# Side-chain swaps in a minibinder against the sulfurtransferase GlpE

The target is GlpE, a thiosulfate sulfurtransferase from Actinomycetes. The site addressed here consists largely of loops, flanked by short stretches of helix.

Target sequence: MSYAGDITPQAAWELLQSNPDAVLVDVRTHAEWQYVGVPDTSGIDRPTHLIEWVSYPDGARNTDFVDELKAAGVDGDRPVVFLCRSGQRSIGAAEAATAAGIGPSYNVLDGFEGATDADGHRGAVGWRAVGLPWRQS

Starting sequence of the 91-residue minibinder: SEADRAAEAALTEGDKRRNERFKRRVLRAVHREVFASRPEDAERIFRRYMRELERLYGRGAITFGQMDIIEEGMEEIVEAYLHEQAALRRR

Modelled complex:
């Protein structure tokens, strides 16, 4: 497998709660963290790692991504949960981590905000929609 | 849909590289055009690019996933622009 699999936001939260080695990595951009909000894992005494998979504004791949994971202590045989906006970018992040020997690495289905619905709105699915902890600046 | 998942699964490595180049080209163009516009025009510019992406998706030139990723990037550009414009007006 190119990564360990897709899990729901609820399953991701349960994994983080039950396994002290499990970590959450938010792979969105700095702009998204600032303007949309971030997951809040402080209530379970764990940092959320914020490491961009692609760069604002042209979407160029962060070629230092794996090095940045390792510098943050995200390395070795530990469960890693990757989260983006709607669950698409974080597949690539989970694959890159797996190829580097980091894992098991999971992708969070629906991401932080979910995909746009028929009316062009986000928020029907995802981390925030299911009521998981988050904060906005 | 099942058709969208099948289209995504069928992408070759060459397809993926071409898709990356296309995404970067579109996002650079949107960034340039939005940041050169008046704030009240940003939504119109966004919708124009979205209509083209929807047309490409409809004729099978890009996958749903490719369209969604580019839409996310364009949203981010418009959000950043409008935030900066609001900050400048408060000065």
């Amino acid at each position: 497998m190119s990564y360990a699999g897709d899990i729901t936001p609820q399953a991701a939260w349960e994994l983080l709660q039950s396994n002290p080695d499990a970590v959450l990595v938010d792979v969105r951009t700095h702009a998204e963290w600032q303007y949309v909000g971030v997951p809040d894992t402080s209530g379970i005494d764990r940092p959320t790692h914020l490491i961009e998979w692609v760069s604002y504004p042209d979407g160029a791949r962060n070629t230092d991504f794996v090095d940045e994971l390792k510098a943050a202590g995200v390395d070795g045989d530990r469960p890693v949960v990757f989260l983006c906006r709607s669950g698409q970018r974080s597949i690539g992040a989970a694959e890159a981590a797996t190829a580097a020997g980091i894992g098991p690495s999971y992708n969070v289905l629906d991401g932080f905000e979910g995909a746009t619905d028929a009316d062009g709105h986000r928020g029907a699915v995802g981390w925030r929609a299911v009521g998981l902890p988050w904060r906005q600046s | 849909s099942e058709a969208d998942r099948a289209a995504e699964a069928a992408l070759t490595e060459g397809d993926k590289r071409r898709n990356e180049r296309f995404k970067r080209r579109v996002l650079r163009a949107v960034h340039r055009e939005v940041f050169a516009s008046r704030p009240e025009d940003a939504e119109r510019i966004f919708r124009r690019y979205m209509r083209e992406l929807e047309r490409l998706y409809g004729r099978g030139a890009i996958t749903f996933g490719q369209m969604d990723i580019i839409e996310e990037g364009m949203e981010e550009i418009v959000e950043a622009y409008l935030h900066e414009q609001a900050a400048l007006r408060r000065r």

The target site has a basic patch (Arg85, Arg89 and Arg122), a loop carrying Tyr56, Pro57 and the acidic Asp58, and a helix presenting Ala31, Glu32, Tyr35 and Val36. In the starting design, binder helix 2 lies against the Asp58 loop, while helix 4 runs from the basic patch to the target's Tyr35.

All structures and binding outcomes described here are computed predictions rather than measurements. Every swap is made in the binder, and each variant is built on and compared with the baseline, meaning the best design up to that point.

1. With tyrosine in place of Leu27 and isoleucine in place of His31, the variant is expected to be a weaker binder. In the baseline, these helix 2 residues rest on the target's Asp58 and Pro57, respectively. The variant has no reliable predicted placement, so a poor fit of the bulky ring or the branched isoleucine against the loop is only an inference.

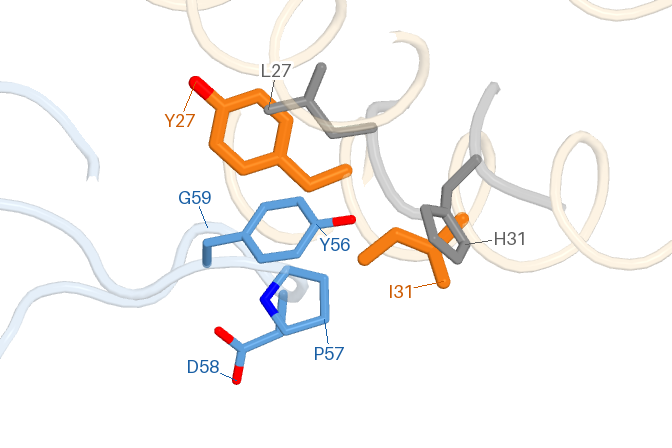
Tyrosine in place of Leu27 and isoleucine in place of His31 near target Pro57 and Asp58, with old side chains gray, new ones orange and target residues blue. Throughout, dashed lines are the polar contacts of just the one model drawn; the text counts only contacts that most of the models share.

2. Glycine in place of Asp68 and aspartate in place of Glu72 give a predicted weaker binder. On helix 4, Asp68 only grazes the target, but Glu72 lies against target Arg85, hydrogen-bonds to Ser86 and forms salt bridges with Arg89 and Arg122. No dependable complex emerges. The shorter acid may fall short of these partners, and glycine may loosen the helix.

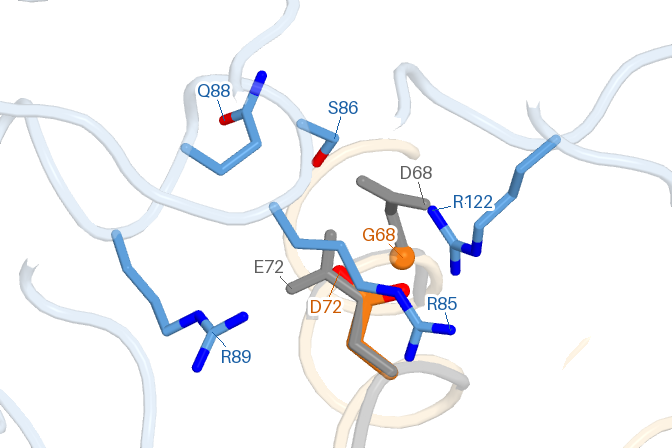
Aspartate in place of Glu72 and glycine in place of Asp68, near target Ser86, Arg89 and Arg122.

3. A weaker binder is also expected from lysine in place of Asp68 and aspartate in place of Glu75. The baseline's Glu75 pairs with the target's Arg85 and Arg122. The variant's position is uncertain, but shortening this acid while adding positive charge nearby plausibly suits the basic patch poorly.

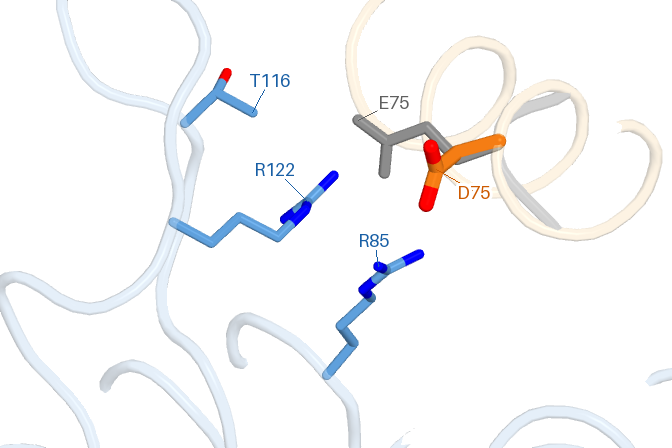
Aspartate in place of Glu75, near target Arg85, Thr116 and Arg122.

4. Combining aspartate in place of Glu72 with serine in place of Ala80 is expected to make a weaker binder. Besides shortening the acid at the basic patch, this puts a hydroxyl where alanine's methyl group meets the target's Tyr56. Either could be costly, and without a trustworthy model of the complex neither can be singled out.

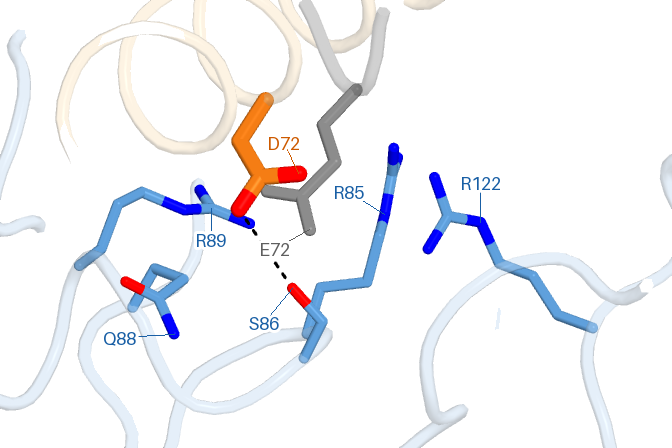
Aspartate in place of Glu72, beside target Arg85, Ser86, Arg89 and Arg122.

5. The variant with arginine in place of Leu27 and glutamine in place of Glu72 is predicted to be a weaker binder. Glutamine keeps glutamate's length but lacks the charge needed for salt bridges. Arginine might in principle pair with the target's Asp58, but the variant finds no convincing placement to support that idea.

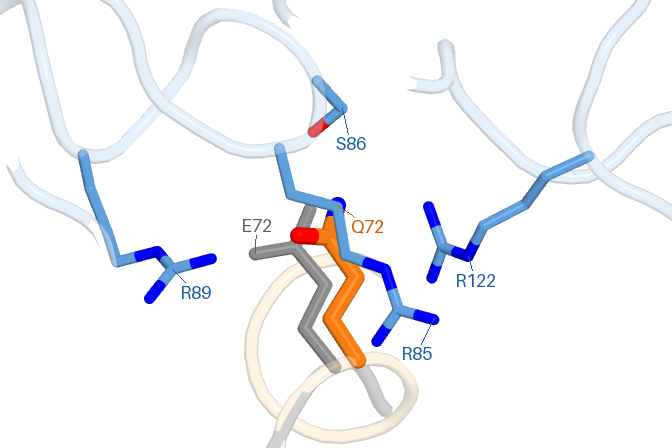
Glutamine in place of Glu72, near target Arg85, Ser86, Arg89 and Arg122.

6. Aspartate in place of Leu27 and alanine in place of Ile77 yield an expected weaker binder. The first sets an acid where leucine meets the target's acidic Asp58, and the second trims a side chain that leans on target Pro57. Repulsion and lost packing are both plausible, although the new contacts cannot be established.

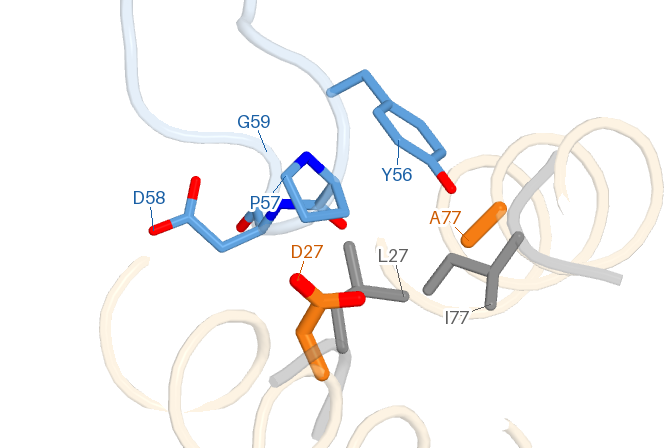
Aspartate in place of Leu27 and alanine in place of Ile77, near target Pro57 and Asp58.

7. With aspartate in place of Glu76 and glutamine in place of Glu79, the design is expected to be a stronger binder, and it becomes the baseline. Asp76 keeps the hydrogen bond to target Thr29 and the contact with Tyr56, though it remains near the like-charged Glu32. Position 79 trades a salt bridge with target Arg85 for packing against Tyr35. Elsewhere, binder Phe64, Asp68 and Glu71 gain contacts with target Ala115, Arg122 and Thr116, respectively. Helix 4 may therefore sit better, but neither swap can take the credit alone.

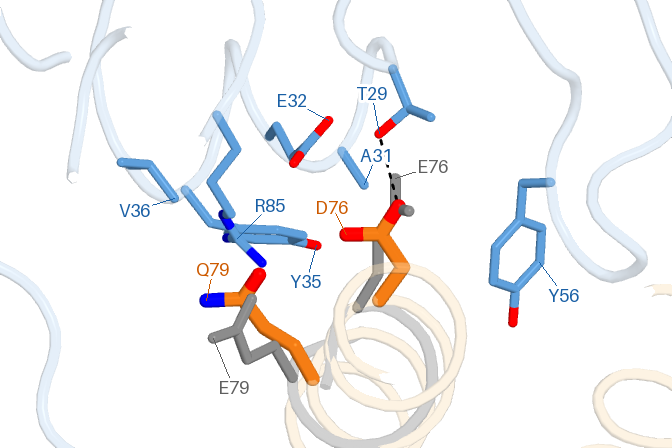
Aspartate in place of Glu76 and glutamine in place of Glu79, near target Thr29, Glu32, Tyr35 and Arg85.

8. Valine in place of Ala80 is expected to give a far stronger binder and is carried forward. Both side chains sit against the target's Tyr56, and the larger valine probably covers the ring more fully, burying more nonpolar surface. The gain comes despite the loss of a hydrogen bond between binder His83 and target Tyr35.

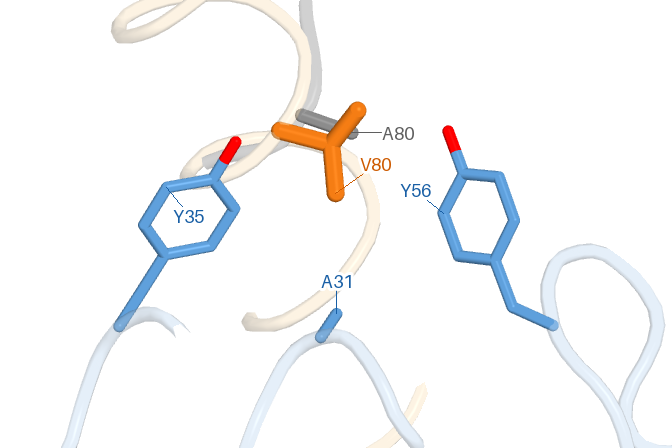
Valine in place of Ala80, beside target Ala31, Tyr35 and Tyr56.

9. Lysine in place of Leu27 and glutamate in place of Arg28 make a far weaker binder in the prediction. In the baseline, Leu27 touches the target's Asp58 and Arg28 forms a salt bridge with it. The variant cannot be placed with confidence. Reversing the charge at position 28 likely turns attraction into repulsion, although losing leucine may also matter.

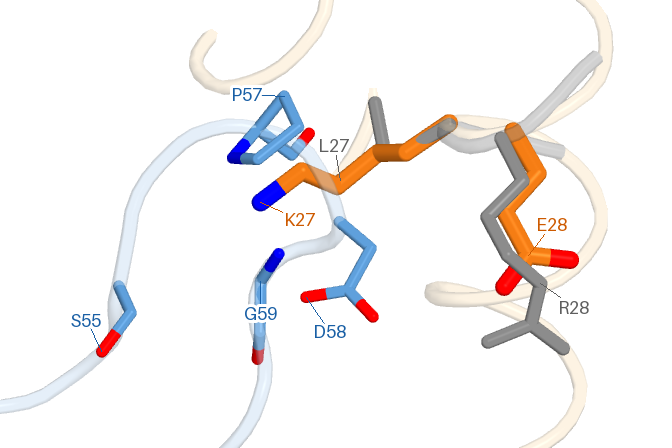
Lysine in place of Leu27 and glutamate in place of Arg28, near target Pro57, Asp58 and Gly59.

10. A far weaker binder is expected with tyrosine in place of Glu72. The tyrosine packs broadly and hydrogen-bonds to the target's Thr29, Glu32 and Arg89, but the salt bridge to Arg89 and the hydrogen bond to Ser86 disappear. Binder Ile69 also loses contact with target Gln88. Evidently the new contacts do not compensate for a well-placed carboxylate.

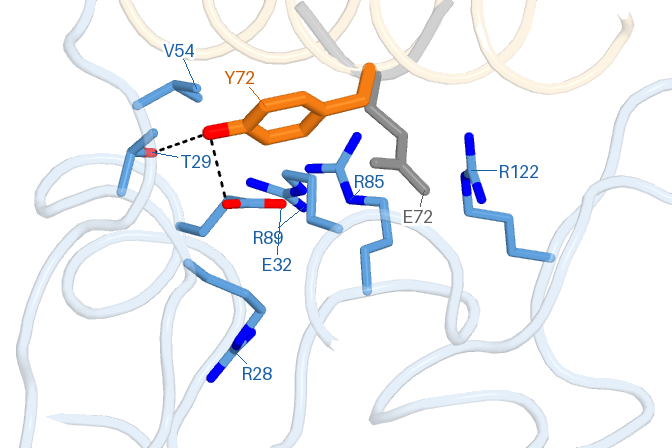
Tyrosine in place of Glu72, among target Thr29, Glu32, Val54, Arg85 and Arg89.

11. Glutamine in place of Glu71 leaves predicted binding about the same, and the baseline stands. A hydrogen bond to the target's Thr116 gives way to glancing contact with Thr116 and Arg122. This acid thus seems much less important than its neighbor at position 72.

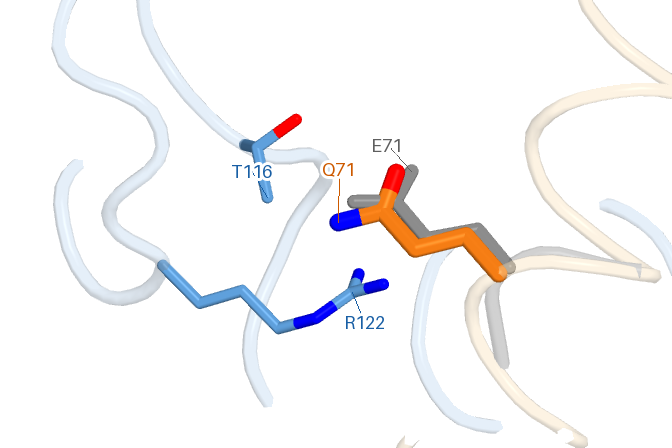
Glutamine in place of Glu71, near target Thr116 and Arg122.

12. With glutamate in place of His83, the variant is expected to be a comparable binder and is not retained. Both residues lie against the target's Tyr35, which suggests that this end of the interface tolerates quite different side chains.

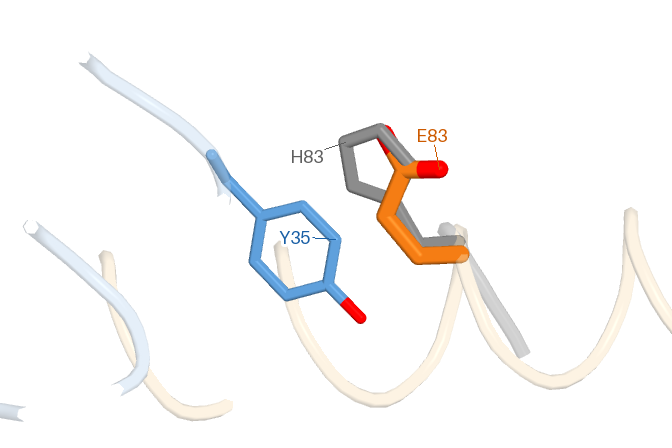
Glutamate in place of His83, beside target Tyr35.

13. Leucine in place of both His31 and Gly65 brings no appreciable change in expected binding, and neither swap is kept. Leu31 preserves the contact with target Pro57, while Leu65 packs against target Gln88, which glycine only brushes. Binder Asp76 gains contact with target Ala31, but binder Ile69 and Glu71 lose their interactions with Gln88 and Thr116. Gains and losses may cancel.

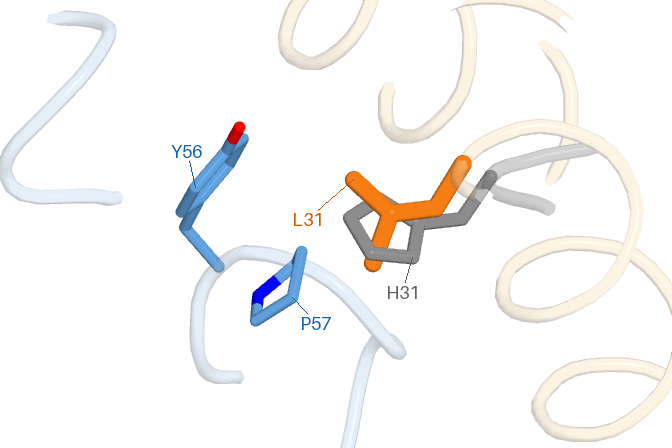
Leucine in place of His31, near target Tyr56 and Pro57.

14. Valine in place of His31 is predicted to make a weaker binder. Valine still touches the target's Pro57, so the contacts do not explain the decline. Its shorter reach or modest helix propensity might distinguish it from histidine and leucine.

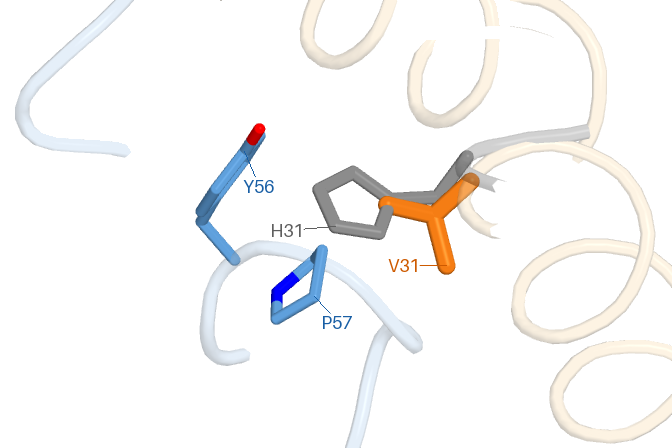
Valine in place of His31, near target Tyr56 and Pro57.

15. Arginine in place of Gly65 gives an expected stronger binder, which becomes the baseline. The long side chain extends from helix 4 to lie along the target's Gln88 and Ile91 and hydrogen-bonds to the Gln88 backbone. That reach and polar tip may supply what leucine at this position does not.

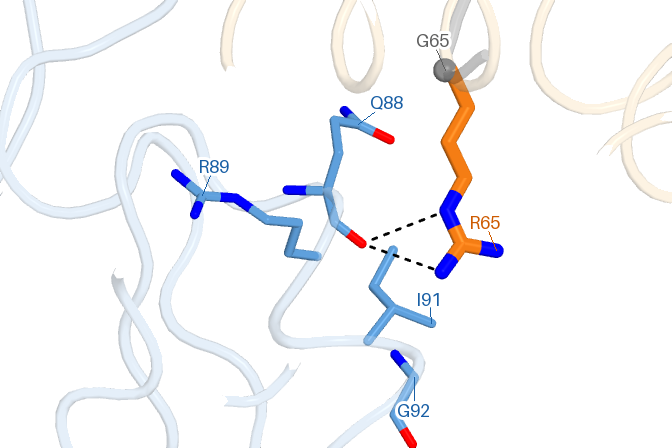
Arginine in place of Gly65, near target Gln88, Arg89, Ile91 and Gly92.

16. The variant carrying arginine in place of Gln79 is expected to be a weaker binder. Arginine keeps the contact with target Tyr35 and adds Val36, but it brings positive charge close to Arg85. Binder Glu71 also loses its hydrogen bond to target Thr116, and Glu72 its packing against target Arg89. Repulsion plausibly outweighs the added packing.

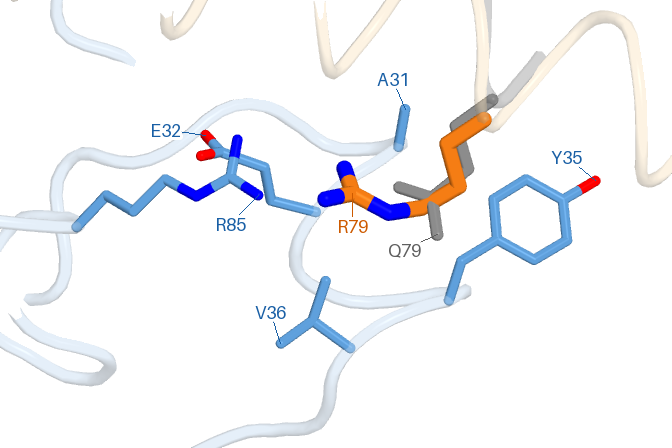
Arginine in place of Gln79, near target Tyr35, Val36 and Arg85.

17. With arginine in place of both Glu71 and Gln79, the prediction is again a weaker binder. Arg79 approaches the target's Arg85 as before, while Arg71 gives up the bond to target Thr116 and sits near Arg122. Binder Glu72 and Asp76 gain salt bridges, apparently too little to offset the added positive charge beside the basic patch.

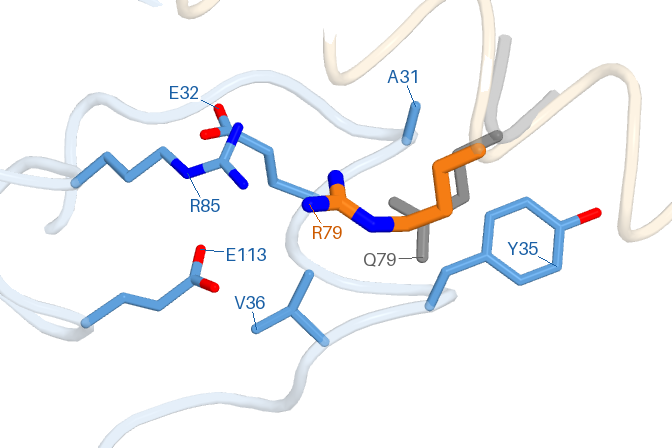
Arginine in place of Gln79, with target Tyr35, Val36, Arg85 and Glu113.

18. Tyrosine in place of both Leu27 and His83 is expected to produce a far weaker binder. Tyr27 lies against the target's Asp58 and Gly59, and binder Arg28 loses its salt bridge to Asp58, perhaps crowded out by the ring. Tyr83 leaves target Tyr35 and only skims Gln34. Either change could account for the decline.

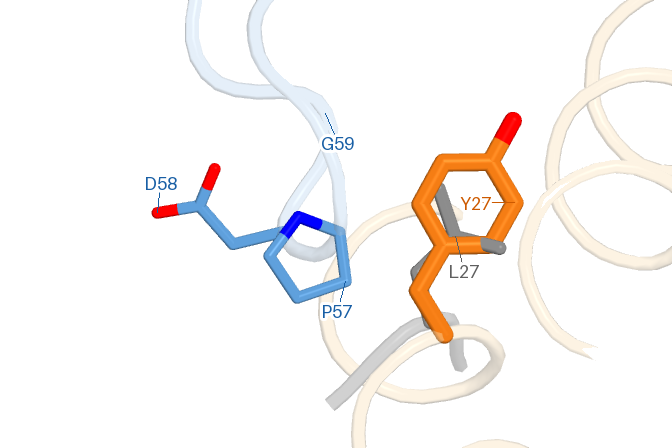
Tyrosine in place of Leu27, near target Pro57, Asp58 and Gly59.

19. Glutamate in place of Asp68 and methionine in place of Gln79 are expected to make a stronger binder, and both are kept. Glu68 preserves the hydrogen bond to target Ser86 and the contact with Gln88. Met79 spreads across the target's Ala31, Glu32, Tyr35 and Val36, where glutamine meets only Tyr35, and binder Glu72 regains its salt bridge with target Arg122. Flexible, uncharged methionine seems well suited to this surface, though its contribution is not isolated.

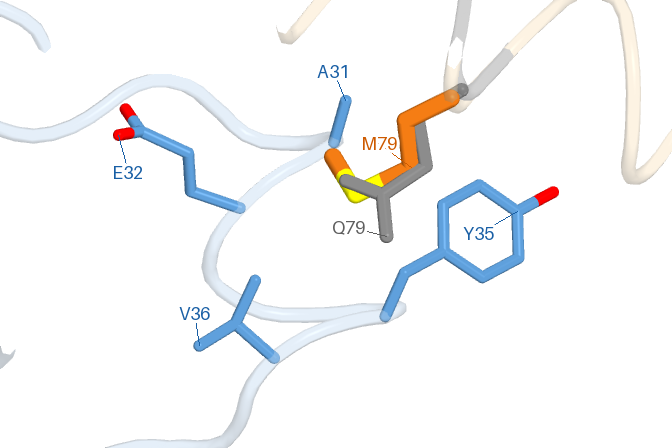
Methionine in place of Gln79, beside target Ala31, Glu32, Tyr35 and Val36.

The best design overall is variant 19, which differs from the start by Arg65, Glu68, Asp76, Met79 and Val80, all on helix 4. Its interface is modelled with confidence, and it is expected to be a far stronger binder than the starting design.

Final sequence: SEADRAAEAALTEGDKRRNERFKRRVLRAVHREVFASRPEDAERIFRRYMRELERLYGRGAITFRQMEIIEEGMEDIVMVYLHEQAALRRR

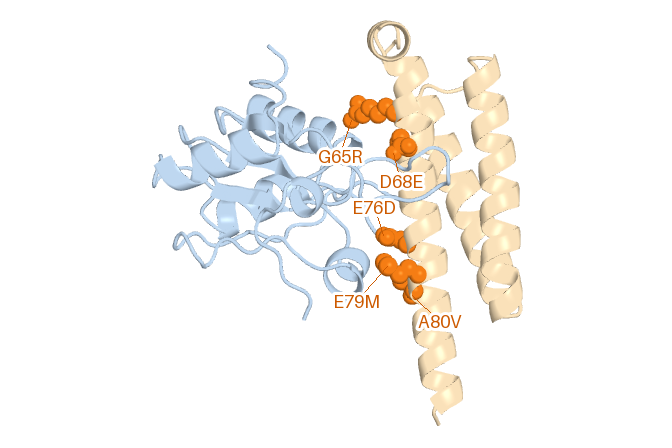
The whole final complex, with the target pale blue, the binder pale orange and side chains that differ from the start as orange spheres.

The predictions favor a binder that complements the target's charges. Glutamates at binder positions 72 and 75 engage the basic patch, while Arg24 and Arg28 pair with target Asp58. Leucine is best retained at position 27, although it is only ever replaced alongside another residue. Histidine, or apparently leucine, serves at position 31 against target Pro57.

Around these anchors, the predictions favor valine at position 80 against target Tyr56 and arginine at position 65 against target Gln88 and Ile91, each supported by a single swap. Methionine at 79, aspartate at 76 and glutamate at 68 are favored as members of paired swaps, while position 71 tolerates glutamine and position 83 glutamate. The changes to avoid, several seen only in combination, are shortening or neutralizing Glu72, shortening Glu75, placing arginine at 79 beside the basic patch, facing target Asp58 with an acid or a bulky ring, and putting a β-branched residue at position 31.